Researcher: A tryptophan sits among the greasy helical side chains at this site, with lysines and arginines nearby. What are the proteins?

Modeller: The target is a peptidase S24/S26A/S26B/S26C domain-containing protein from Rikenellaceae, possibly just one domain of it. All structures and binding effects here are computed estimates that only experiments could confirm.

Researcher: Here is the target: MMIVNNDAFFASVIDLLREGKRVTIPVKGTSMLPFIVAERDLVVLEGIEATSPAGKPRRLADRGDVVLFRFNNHYVLHRVLDFAAGGDAVIQGDGVLAAKEHCTRDEIYARVVSILKDGTRPVDVTSKIYLLKVRIWLLATPFRRILLGIRRRLEWLSASK

The starting binder, a two-helix miniprotein and our first working design, is: NNGYSPEEQAILLPEGIILMLFLMIIYEVVQSSPKFSKKEKKKFRKFVEKIEMKFLKFVESLN

What is predicted for binding when binder Arg45 goes to Gln and Leu56 to Arg?

Modeller: Decline, and a large one. No reliable pose emerges. In the second helix, Arg45 lies against target Arg121, while Leu56 touches target Lys128, Ile129 and Leu132. Arginine at 56 may bring unwelcome charge to that greasy, lysine-edged patch.

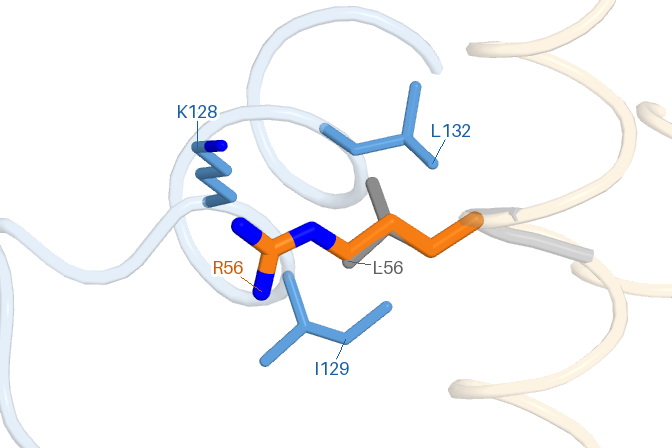
Leu56 to Arg, overlaid on the earlier pose near Lys128, Ile129 and Leu132, with the old side chain gray, the new orange and target residues blue. Each close-up shows one of several predicted models, with close polar atoms joined by dashes; the description keeps to bonds found in a majority of the models.

Researcher: Which way would Leu21 to Phe with Glu52 to Tyr move binding?

Modeller: Sharply downward, in the prediction, with no trustworthy pose. Leu21, in the first helix, nestles against target Ile136, Trp137, Ala140 and Leu147, where a ring may fit poorly. Tyrosine also cannot keep Glu52's salt bridge to target Lys133.

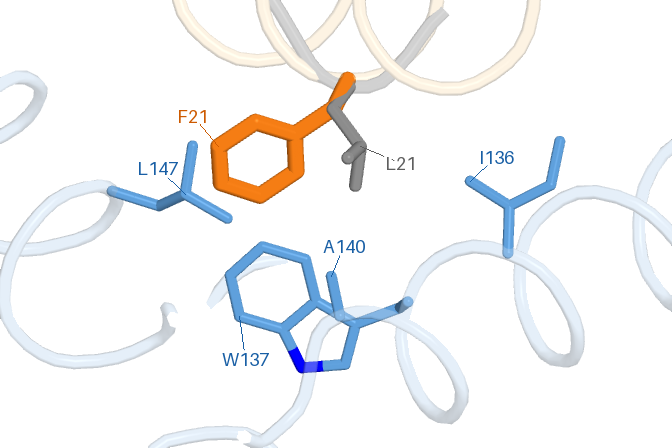
Leu21 to Phe, overlaid on the earlier pose near Ile136, Trp137, Ala140 and Leu147.

Researcher: Could Met20 to Trp with Pro34 to Trp weaken the interaction?

Modeller: Yes, it is predicted to weaken greatly, leaving the pose uncertain. Met20 rests on target Ile136, and Pro34, in the binder's loop, grazes target Ser158. Either bulky ring might crowd its surroundings.

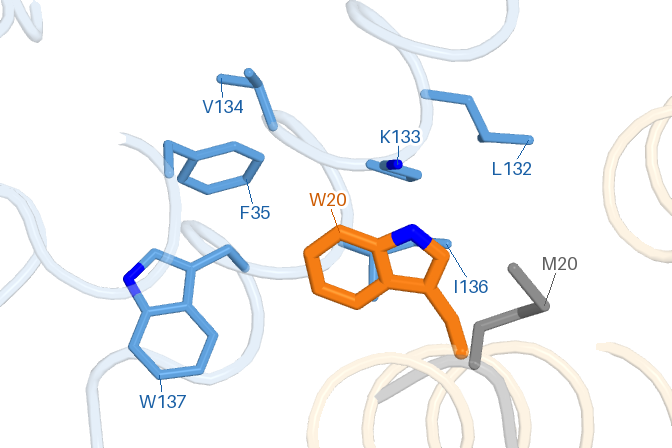
Met20 to Trp, overlaid on the earlier pose near Phe35, Leu132, Lys133, Val134, Ile136 and Trp137.

Researcher: What is the verdict on Ser32 to Met with Glu60 to His?

Modeller: A steep predicted decline, without a dependable pose. Ser32 hydrogen-bonds to target Arg40, and Glu60 forms a salt bridge with target Lys128. Removing both a hydroxyl and a negative charge may loosen both ends of the interface.

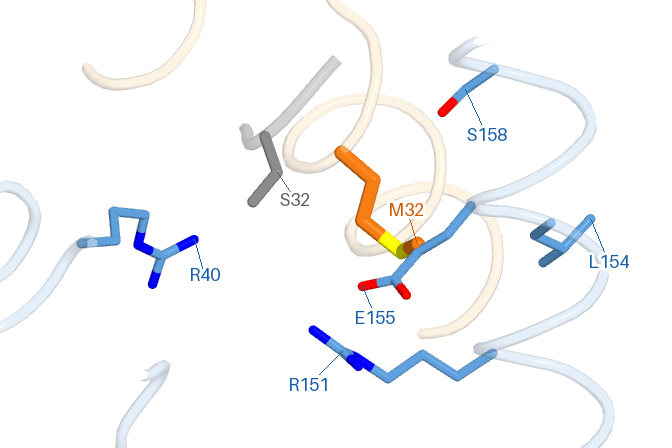
Ser32 to Met, overlaid on the earlier pose near Arg40, Arg151, Leu154, Glu155 and Ser158.

Researcher: Where would Ile25 to Glu with Leu56 to Met take binding?

Modeller: Far downward, as modelled, and the placement is unclear. Ile25 lies against target Leu147 and Arg151. Glutamate might seem suited to the arginine, but burying its charge beside leucine could be costly. Methionine's share is unknown.

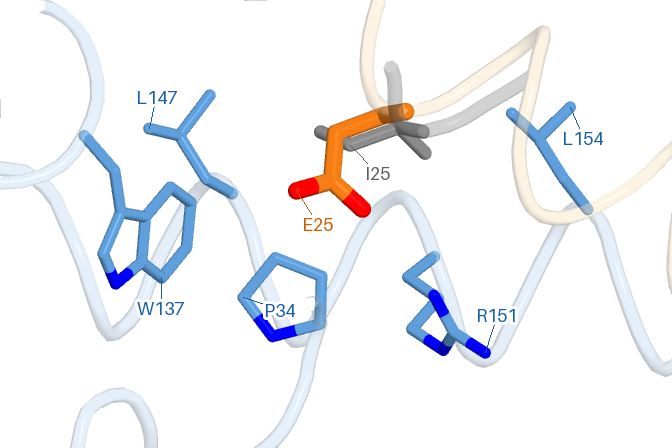
Ile25 to Glu, with Pro34, Trp137, Leu147, Arg151 and Leu154 of the target.

Researcher: Might Val29 to Ile with Ser33 to Lys weaken it?

Modeller: Yes, a large loss is predicted. Ile29 keeps valine's contacts with target Arg151, Leu154 and Glu155. Lys33 only brushes target Glu155, Ser158 and Ala159, where serine brushed Ser158, and binder Lys35 slips off Ser158. These modest shifts hardly explain the drop.

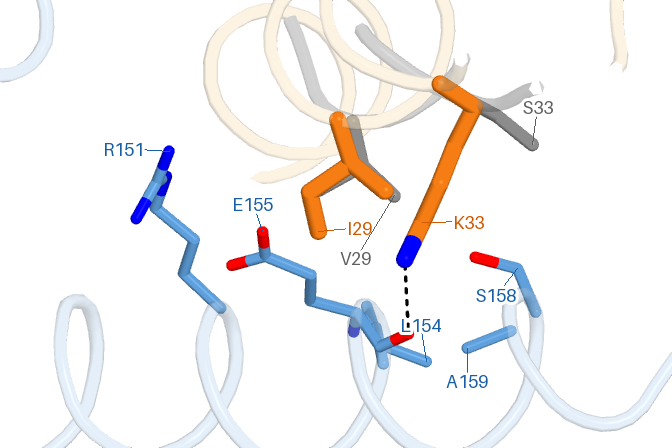
Val29 to Ile and Ser33 to Lys, with Arg151, Leu154, Glu155, Ser158 and Ala159.

Researcher: What change follows Ala10 to Pro with Pro34 to Gly?

Modeller: Essentially none is predicted, so the working design stays. Position 10 has no lasting target contact either way, and glycine gives up only proline's faint touch on target Ser158.

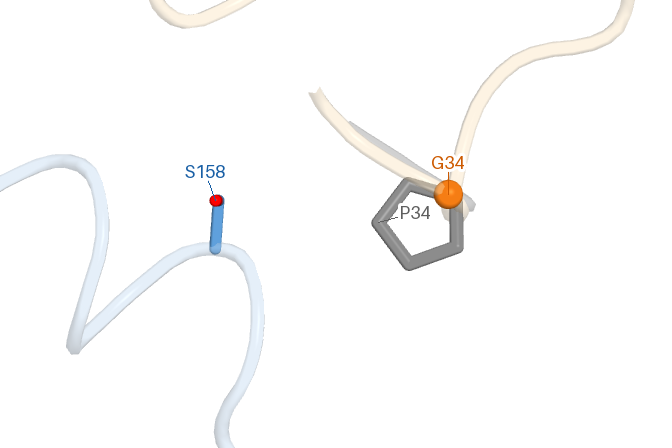
Pro34 to Gly, with Ser158.

Researcher: Which direction for Pro34 to Gly with Arg45 to Gln?

Modeller: Steeply downward, by the prediction. Gly34 again makes no steady contact. Gln45 scarcely reaches target Arg121, while binder Met24 loses target Trp137 and binder Lys35 loses target Lys161. Since Gly34 was tolerated in the previous round, Gln45 is the likelier cause. Arginines can stack despite their like charges, which may matter here.

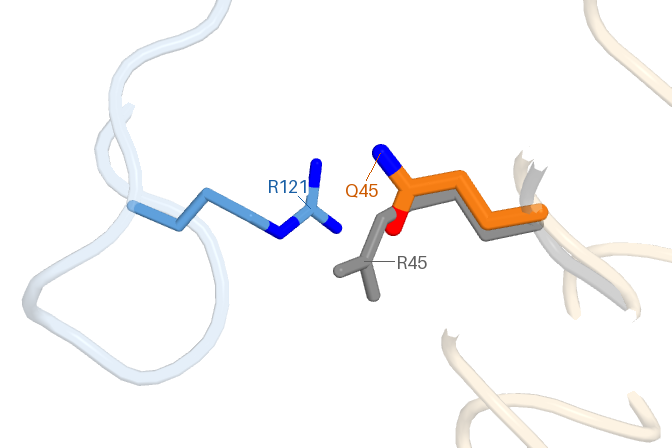
Arg45 to Gln, with Arg121.

Researcher: Could Ser32 to Asp with Ser33 to Tyr weaken binding?

Modeller: Yes, severely, in the model, and no convincing pose remains. Aspartate could in principle pair with Ser32's partner, target Arg40, but the target's Asp41 and Asp118 might repel it. Tyr33 also adds bulk near target Ser158.

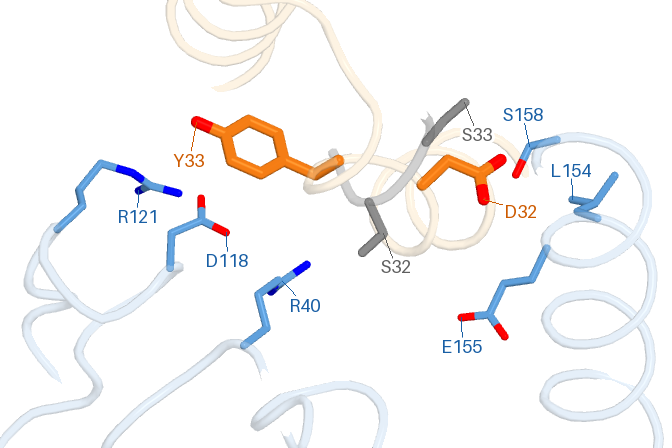
Ser32 to Asp and Ser33 to Tyr, overlaid on the earlier pose near Arg40, Asp118, Arg121, Leu154, Glu155 and Ser158.

Researcher: How would you sum up Leu21 to Lys with Glu60 to Arg?

Modeller: A major predicted decline, with the pose unresolved. Lysine would put charge into the hydrophobic cluster around target Trp137, and arginine would turn the attraction to target Lys128 into repulsion. Either could suffice.

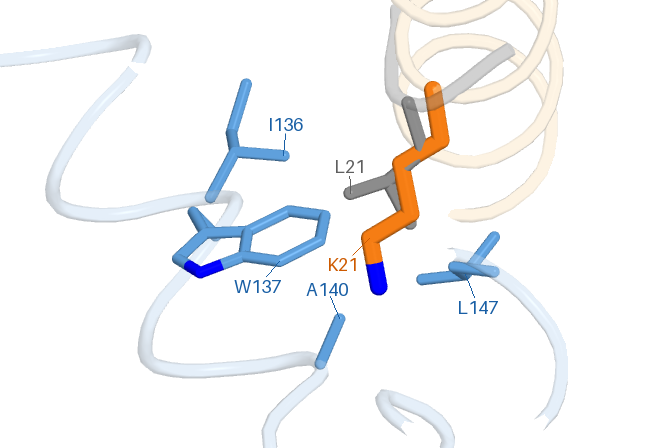
Leu21 to Lys, overlaid on the earlier pose near Ile136, Trp137, Ala140 and Leu147.

Researcher: Which way does binding go with Glu28 to Trp and Ser33 to Phe?

Modeller: Far downward, we expect, with no credible pose. Glu28 forms salt bridges with target Arg40 and Lys117, which tryptophan cannot replace. Phenylalanine may also crowd the start of the binder's loop.

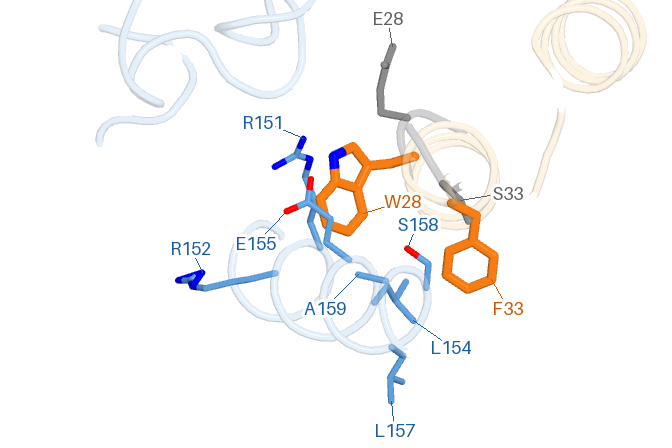
Glu28 to Trp and Ser33 to Phe, overlaid on the earlier pose near Arg151, Arg152, Leu154, Glu155, Leu157, Ser158 and Ala159.

Researcher: Would Pro34 to Tyr with Glu60 to Gly weaken it?

Modeller: Yes, heavily, by the prediction, and the pose is in doubt. Glycine removes the salt bridge to target Lys128 and tends to destabilize helices. Tyrosine's effect near target Ser158 cannot be separated from that.

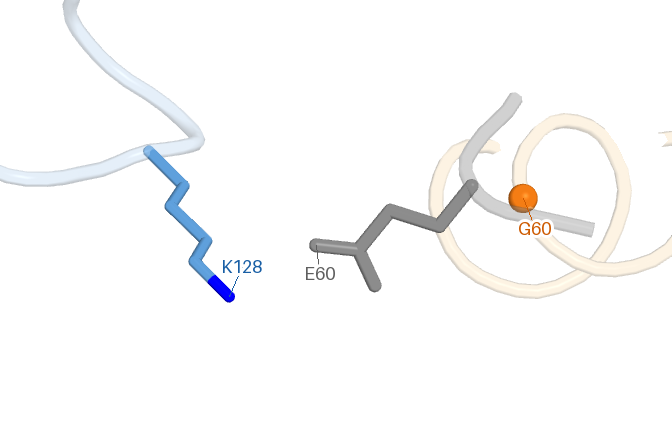
Glu60 to Gly, overlaid on the earlier pose near Lys128.

Researcher: What about Ser32 to Tyr with Val59 to Trp?

Modeller: Improvement is predicted, and this becomes the working design. Where serine bonded only to target Arg40, Tyr32 lies against target Val37, Arg40, Asp41, Lys117 and Asp118. It hydrogen-bonds to Asp41 and the backbone of Asp118, and makes a backbone hydrogen bond with Arg40. Trp59 covers target Leu132 and Arg135, where valine just grazed Leu132.

Elsewhere, binder Ser33 gains a hydrogen bond to the backbone of target Ser158, and binder Met20 and Met24 gain packing. The apparent gains outweigh some losses, including binder Glu28's bridge to Arg40.

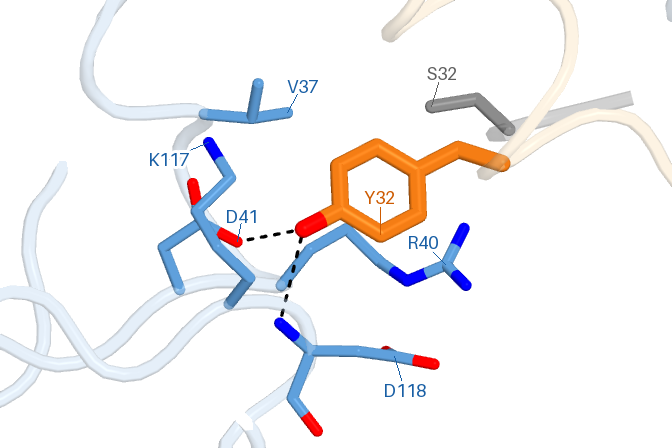
Ser32 to Tyr, with Val37, Arg40, Asp41, Lys117 and Asp118.

Researcher: From there, where would Glu28 to Val with Leu56 to Glu move binding?

Modeller: Sharply downward, as computed, with no settled pose. Valine forfeits the remaining bridge to target Lys117. Glu56 might pair with target Lys128, but replaces leucine's greasy contact with target Ile129.

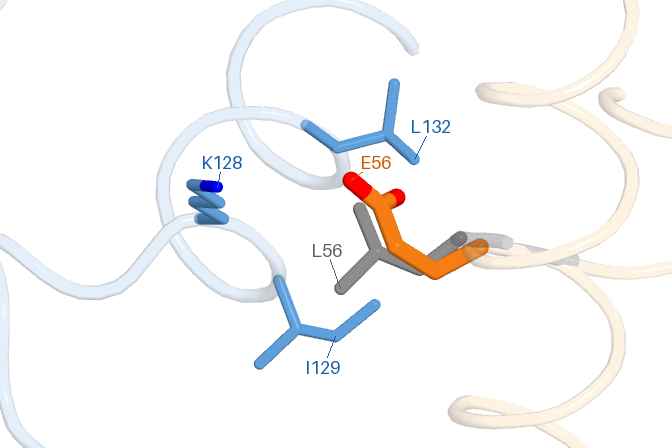
Leu56 to Glu, overlaid on the earlier pose near Lys128, Ile129 and Leu132.

Researcher: Could Pro6 to Lys with Trp59 back to Val weaken it?

Modeller: Unlikely; predicted binding stays similar, and the working design is unchanged. Position 6 makes no lasting target contact. Val59 keeps target Leu132 but loses Arg135, while binder Leu56 regains Leu132. This suggests Tyr32 supplies most of the earlier gain, unless Lys6 masks a loss.

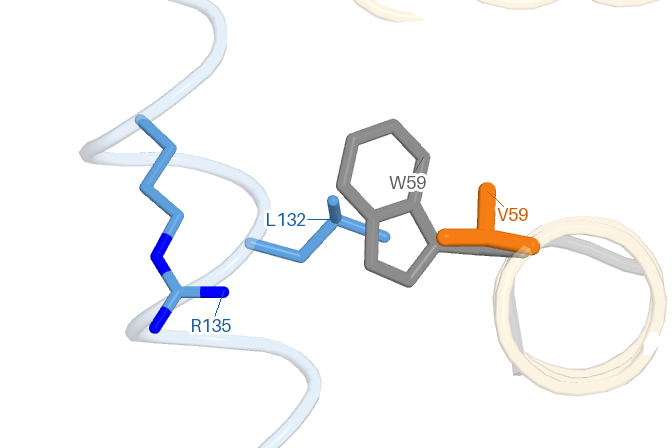
Trp59 to Val, with Leu132 and Arg135.

Researcher: What is the consequence of Pro6 to Lys with Glu15 to Leu?

Modeller: A predicted improvement, so both enter the working design. Neither position steadily touches the target before or after, and binder Ile25 loses a contact with target Trp137, so contacts do not explain it. A steadier first helix is one possibility.

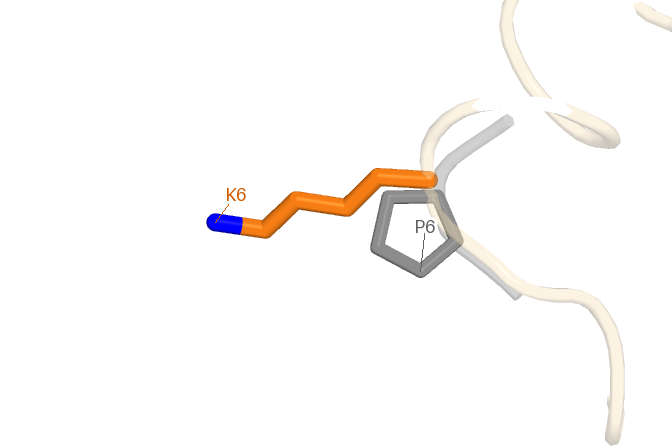
Pro6 to Lys, with no target residue close enough to draw.

Researcher: Which way would Tyr27 to Val with Leu56 to Arg push binding?

Modeller: Far downward, in the prediction, without a reliable pose. Valine cannot make Tyr27's hydrogen bond to target Arg121, and arginine again puts positive charge beside target Lys128, Ile129 and Leu132.

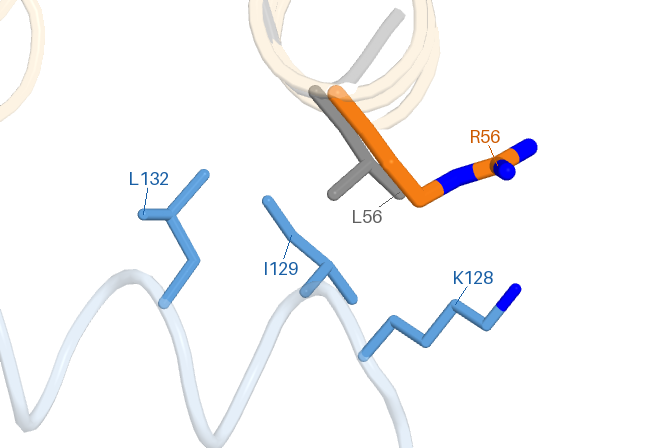
Leu56 to Arg, overlaid on the earlier pose near Lys128, Ile129 and Leu132.

Researcher: Which design is best overall?

Modeller: The one carrying Lys6, Leu15, Tyr32 and Trp59. It is predicted to bind far better than the start, with a confidently modelled interface: NNGYSKEEQAILLPLGIILMLFLMIIYEVVQYSPKFSKKEKKKFRKFVEKIEMKFLKFWESLN

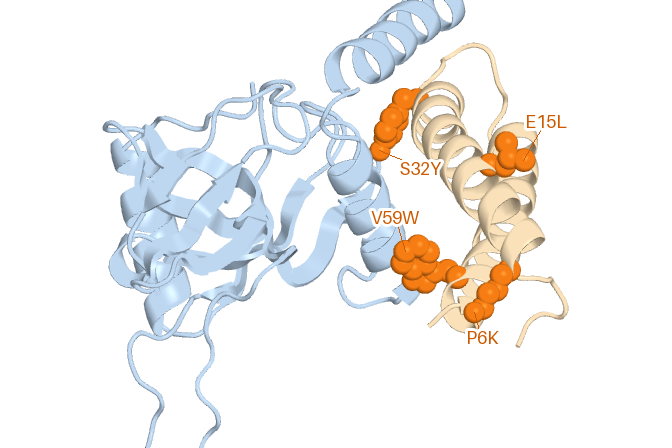
The final complex, with the target pale blue, the binder pale orange and side chains that differ from the start as orange spheres.

Researcher: What does this target want from a binder?

Modeller: The predictions favor a hydrophobic core of binder Met20, Leu21, Met24, Ile25 and Val29 along the target surface around Ile136, Trp137, Leu147 and Leu154, backed by binder Phe55 and Leu56 near target Leu132. At position 32 they favor tyrosine, whose ring packs while its hydroxyl can hydrogen-bond. Tryptophan at 59 fits but seems optional.

Around that core, they favor binder glutamates at 28, 52 and 60, facing target Lys117, Lys133 and Lys128, with binder Tyr27 and Arg45 against target Arg121. In the loop, binder Ser33 and Lys35 bond to the target's backbone.

They disfavor charge at 21, 25 or 56, losing those glutamates, and large rings at 20, 21, 33 or 34. Because the substitutions come in pairs, each warning is an inference about its position.